Biochemist: How does a nanobody grip a mostly helical surface where leucine, valine and proline lie among serine, glutamine and glutamate? It has to cover the greasy groups without stranding the polar ones away from water. Our target is a response regulator transcription factor from Paraburkholderia.

The target sequence is: MKGGAVDFLIKPFDEDVLMRAVDAALARAHVLRKEAQGAAALQALYQSLTPREQELLPLLASGLSNKQAAAVLGITEYTVQVHRGHVMIKMQADSFATLVKKASKLQLERSSTTTFDV

The starting nanobody is: QVQLQESGGGLVQPGGSLRLSCAASGFNIGYVAMGWFRQAPGKEREFVAASNQFRGTTNYADSVKGRFTISTDNAKNTVYLQMNSLNSGDTAVYYCAAGPAGRRLRRSPSSYTYWGQGTQVTVSS

This is the structural model for those sequences.
């Protein structure tokens, strides 16, 4: 069923009102497309991480120190430092603050899905 | 300094309800797997429920499904366990635990690194 049923058009039809509605819809569609592209790109970066790097990313965002993250993962602090470097590069984060921002965006996307699915 | 502090335990009648709280400090619970375990006298610590907000998953032991609900309040950095329809088999010390928000939610106590002191729940008939 198309939502575009125009069964109630009254003559005369105001072309200016229609054009403004079309323009607003196109502007809204561009914003939504840009947001979706940004989210997909971030998810792709996350998926490029190795399983170990994927485990480390949230621990770093949690505020745990490298020593504490190492204890949680059962690895050395040196290994955490190496993985952290790889995570920064692969996530295209030029600062730790940027990495935390990206982790927050990933969490919000997953929490939305979980709210509806669980 | 990582700390987990449970509260809300007590004595309750069969069929009753309790809500346990676990206040966390030193880390953001939104990025760590949070679990509830319990230990009855003379028994091993057993899995009850877990939540991994970063991966968007939850898991419950079969014995508590439908009766217990794990939830979080990130603003208070606190995890809850709502326990309904309690029976004598639920009598135990309940522990809050924190572990890796890895690829899958873990049920083994050995997968969790930080533990609270525990809170006693007693269901008496």

Structural biologist: Every structure and outcome here is computed, with no experimental measurement behind it. Numbering runs sequentially along each chain, without an antibody scheme. In the starting model, the binder's CDR1 lies against target P58, A61, S62 and L64, with a backbone hydrogen bond from binder N28 to S62. CDR2 reaches target Y46 and L106, and CDR3 covers target V72.

Biochemist: Take G to D at position 102, in CDR3. The glycine only grazes target E55.

Structural biologist: That ranks worse than the starting design, and the variant has no reliable placement on the target. A carboxylate beside E55 would probably be repelled.

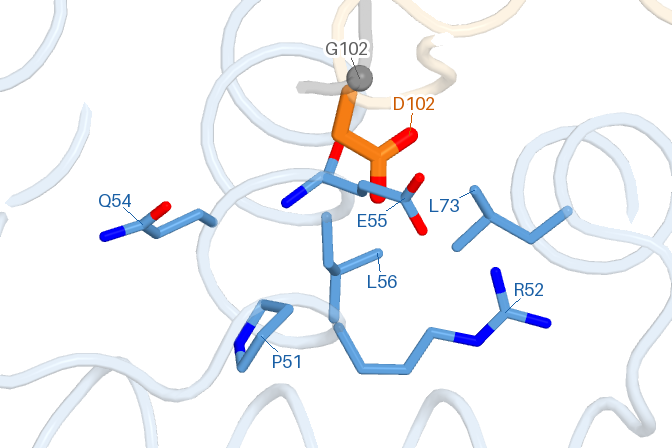
G to D at binder position 102, overlaid on the earlier pose near target E55, with the old side chain gray, the new one orange and target residues blue. Throughout, dashed lines are the polar contacts of just the one model drawn; the description keeps to bonds found in a majority of the models.

Biochemist: What about T to S at position 113? This CDR3 threonine rests on target V72.

Structural biologist: The modelled interface deteriorates. Serine still reaches V72, but it lacks threonine's methyl group and presumably covers the valine less well.

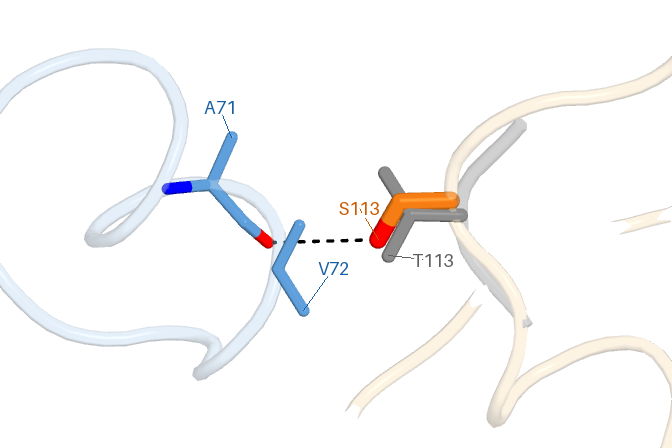
T to S at binder position 113, beside target A71 and V72.

Biochemist: And T to F at position 113, against that same valine?

Structural biologist: It comes out far behind in the prediction, with no dependable pose. The ring may be too bulky for the space beside V72.

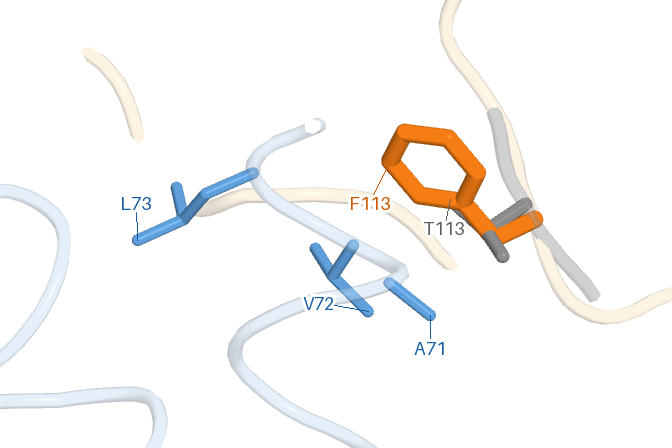
T to F at binder position 113, with target A71, V72 and L73.

Biochemist: Suppose we take G to T at position 102, where glycine brushes target E55.

Structural biologist: This ranks better and becomes the best design so far. Threonine settles against E55, while binder A101 gives up its contact with target P58. A small neutral side chain seems to add contact without the repulsion that aspartate would bring.

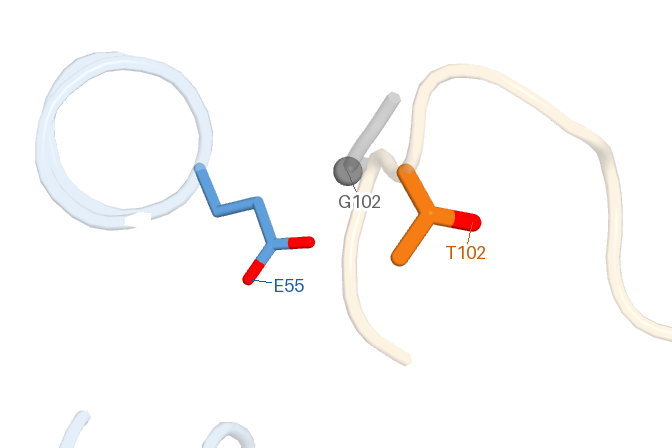
G to T at binder position 102, next to target E55.

Biochemist: With T102 kept, how does F to D at position 54 fare? This CDR2 ring lies against target Y46, P58, L106 and Q107.

Structural biologist: It is predicted to be severely damaging, and no convincing arrangement emerges. The patch is largely nonpolar, so aspartate likely sacrifices the ring's packing and puts a charge where it is poorly solvated.

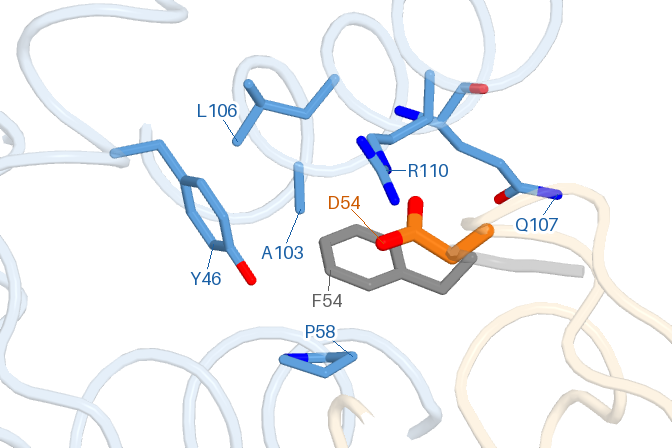
F to D at binder position 54, overlaid on the earlier pose among target Y46, P58, L106 and Q107.

Biochemist: In CDR1, consider V to N at position 32. The valine makes only glancing contact with target L59 and S62.

Structural biologist: The variant ranks far worse. Asparagine skims those same residues and target L64 without packing firmly. An amide between leucines may lose water without finding hydrogen bonds in return.

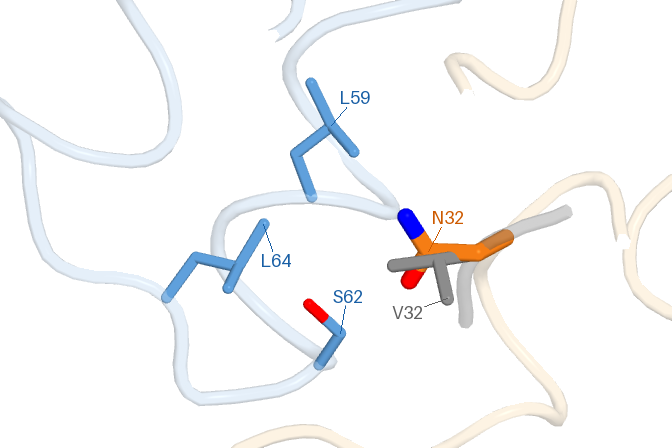
V to N at binder position 32, near target L59, S62 and L64.

Biochemist: What does T to I at position 113 do, where threonine meets target V72?

Structural biologist: The modelled interface deteriorates sharply, and the pose becomes uncertain. Isoleucine keeps the branched shape but is larger and has no hydroxyl. Since serine and phenylalanine also fall behind, I infer that threonine's size, perhaps with its hydroxyl, suits this spot.

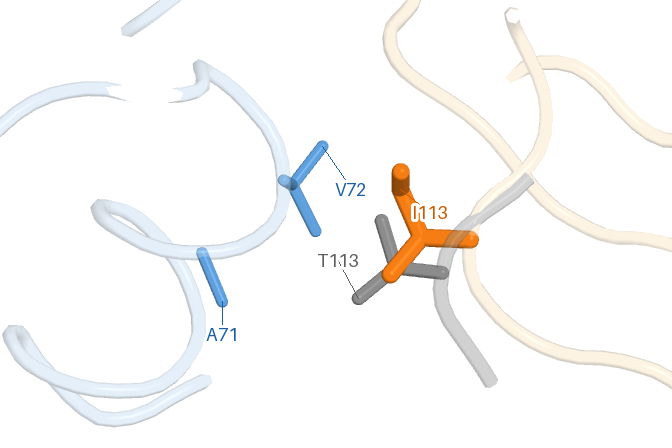
T to I at binder position 113, beside target A71 and V72.

Biochemist: Here is a pair: Q to H at position 53 and F to V at position 54. The glutamine just brushes target Q107 and S111, and the phenylalanine covers target Y46, P58, L106 and Q107.

Structural biologist: Together they come out far behind in the prediction, without a trustworthy pose. Valine is probably too short to span the ring's patch, which would fit the aspartate result, but the histidine's share cannot be separated.

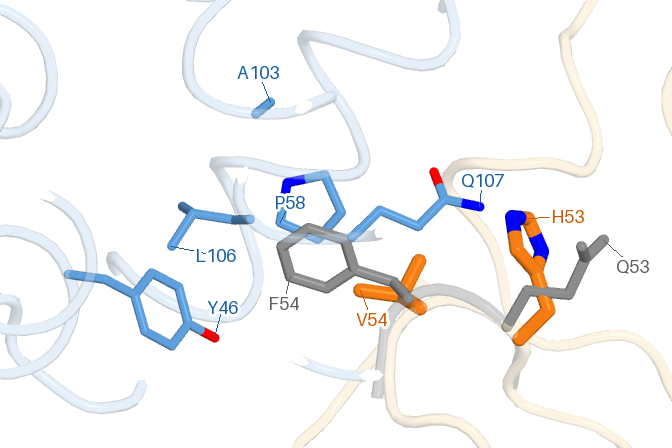
Q to H at binder position 53 and F to V at 54, overlaid on the earlier pose near target Y46, P58, L106 and Q107.

Biochemist: How about Y to L at position 31? This CDR1 tyrosine nestles among target P58, A61, S62 and A103.

Structural biologist: That ranks far worse, and the nanobody's placement is no longer reliable. Leucine is hydrophobic too, but it likely cannot match the ring's reach and flat face, and it has no hydroxyl for hydrogen bonding.

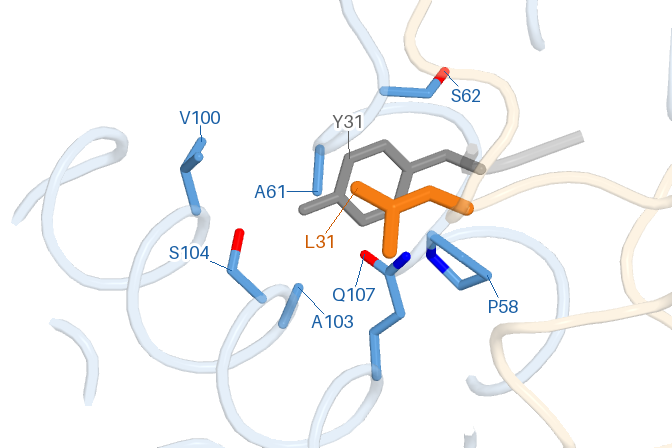
Y to L at binder position 31, surrounded by target P58, A61, S62 and A103.

Biochemist: Then G to D at position 99, a CDR3 glycine in faint contact with target V72?

Structural biologist: The modelled interaction gets weaker. Aspartate finds no lasting partner, and the pose moves. Binder P100 now meets target L59 and L64, and binder R103 meets target E55, but binder T102 leaves E55 while T113 and Y114 both leave V72. The loop may be unable to house a charged side chain in its former position.

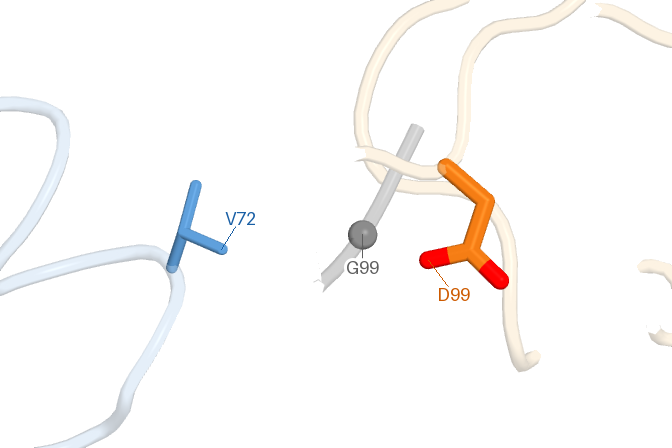
G to D at binder position 99, near target V72.

Biochemist: What happens with V to H at position 32, where valine lightly touches target L59 and S62?

Structural biologist: The prediction puts it far behind and offers no credible pose. As with asparagine, a polar group seems ill suited beside L59, and the rigid ring may also crowd the site.

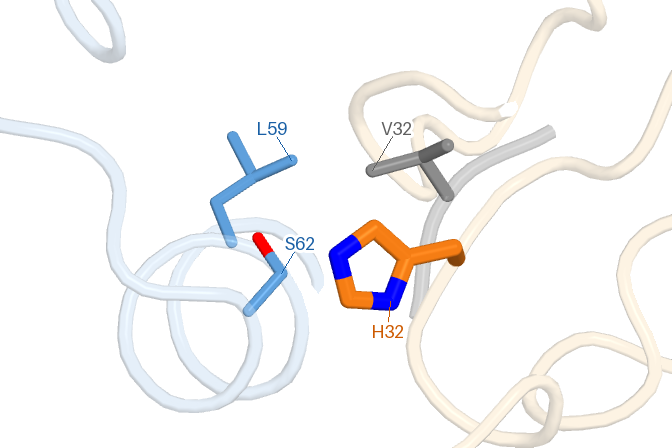
V to H at binder position 32, with target L59 and S62.

Biochemist: Consider G to A at position 99 with Y to V at position 114. The glycine skims target V72, and the tyrosine leans on it.

Structural biologist: The pair is predicted to be very damaging, leaving the pose in doubt. Alanine could constrain the loop, or valine could leave V72 less covered. This variant cannot tell us which matters.

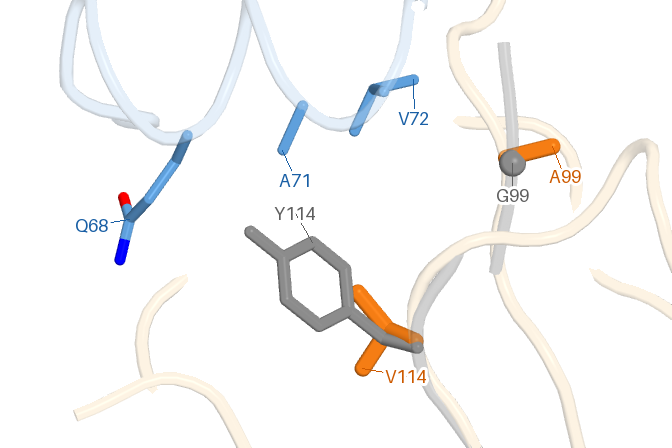
G to A at binder position 99 and Y to V at 114, overlaid on the earlier pose by target Q68, A71 and V72.

Biochemist: And F to E at position 27? In the best design so far, this CDR1 ring sits on target L64.

Structural biologist: It ranks far worse, with no well-defined placement. Glutamate is a poor cover for a leucine, and losing the ring might also unsettle CDR1 itself.

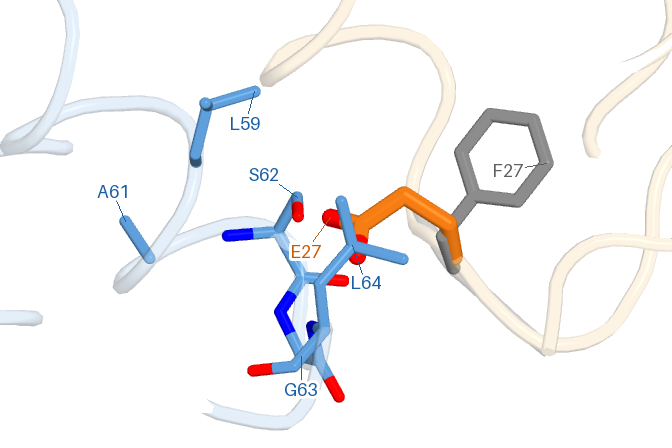
F to E at binder position 27, overlaid on the earlier pose near target S62, G63 and L64.

Biochemist: What of V to I at position 32 with Y to W at position 114? The valine grazes target L59 and S62, and the tyrosine rests on target V72.

Structural biologist: The modelled interface improves, so both join T102 in the best design so far. Isoleucine sits snugly against L59 and S62, while tryptophan extends across target L64, Q68 and V72. Each plausibly fills spare room with a larger, mostly nonpolar side chain, though neither can be credited alone.

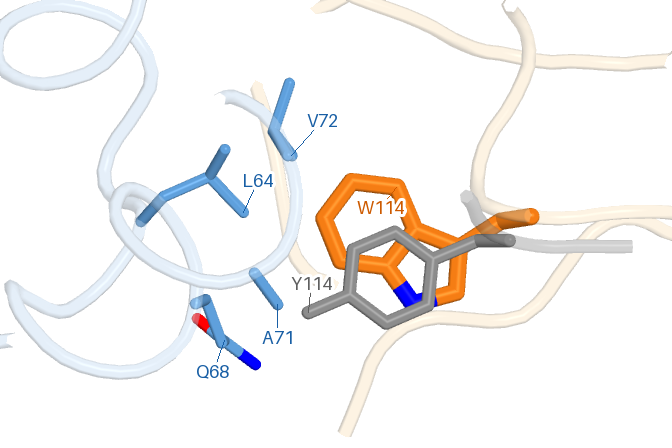
Y to W at binder position 114, with target L64, Q68, A71 and V72.

Biochemist: On that background, take R to D at position 106. This CDR3 arginine has no consistent contact with the target.

Structural biologist: The charge reversal is predicted to be tolerated, ranking about the same, and the arginine stays. Aspartate also finds no regular partner, which suggests that the sign of the charge matters little here.

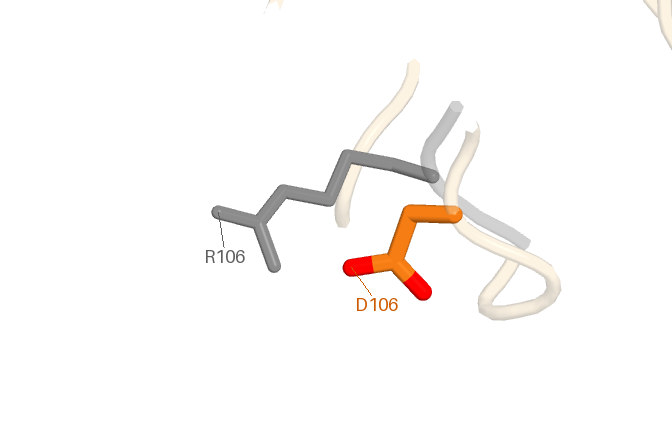
R to D at binder position 106, with no target residue close enough to draw.

Biochemist: And R to L at position 106, replacing that same unengaged arginine?

Structural biologist: It comes out ahead in the prediction and is kept. The leucine has no stable target contact either, but things change elsewhere. Binder Y31 gains a hydrogen bond to the backbone of target V100 and rests on target S104. Binder Y31 and F54 lose their packing with target Q107, and binder I32 loses target L59. Direct contacts do not explain the gain, though an uncharged residue might alter how CDR3 settles.

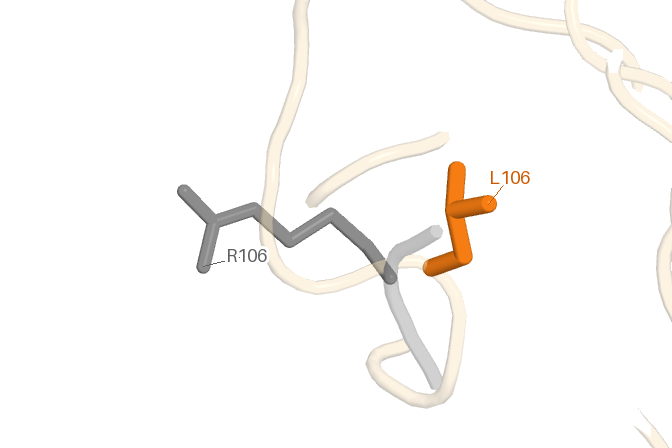
R to L at binder position 106, with the old binder overlaid on the new pose and no target residue close enough to draw.

Biochemist: Which design is best overall?

Structural biologist: That one, carrying V to I at position 32, G to T at position 102, R to L at position 106 and Y to W at position 114. It ranks far better than the start, and its interface is predicted with confidence.

Its sequence is: QVQLQESGGGLVQPGGSLRLSCAASGFNIGYIAMGWFRQAPGKEREFVAASNQFRGTTNYADSVKGRFTISTDNAKNTVYLQMNSLNSGDTAVYYCAAGPATRRLLRSPSSYTWWGQGTQVTVSS

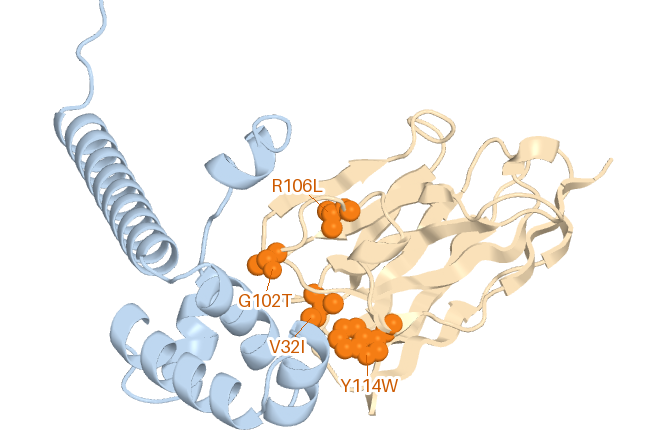
The final complex, with the target pale blue, the binder pale orange and the side chains that differ from the start as orange spheres.

Biochemist: So what does this target want from a binder?

Structural biologist: The predictions favor aromatic rings over its nonpolar patches. Binder F27 covers target S62 and L64. Binder Y31 fits among target P58, A61, S62, A103 and S104 and hydrogen bonds to the V100 backbone. Binder F54 spans target Y46, P58, L106 and L108, and binder W114 lies on target L64 and V72. Alongside them, binder N28 keeps its backbone hydrogen bond to target S62, and binder P100 rests on target V72.

Among the other binder positions, the models prefer a branched hydrocarbon at 32, a small neutral threonine at 102 facing target E55, threonine at 113 and glycine at 99. Leucine at binder position 106 is favored for reasons that remain unclear. The predictions argue against swapping the rings for smaller or charged groups, putting polar side chains at 32, resizing 113, or placing an acid at 99 or beside target E55.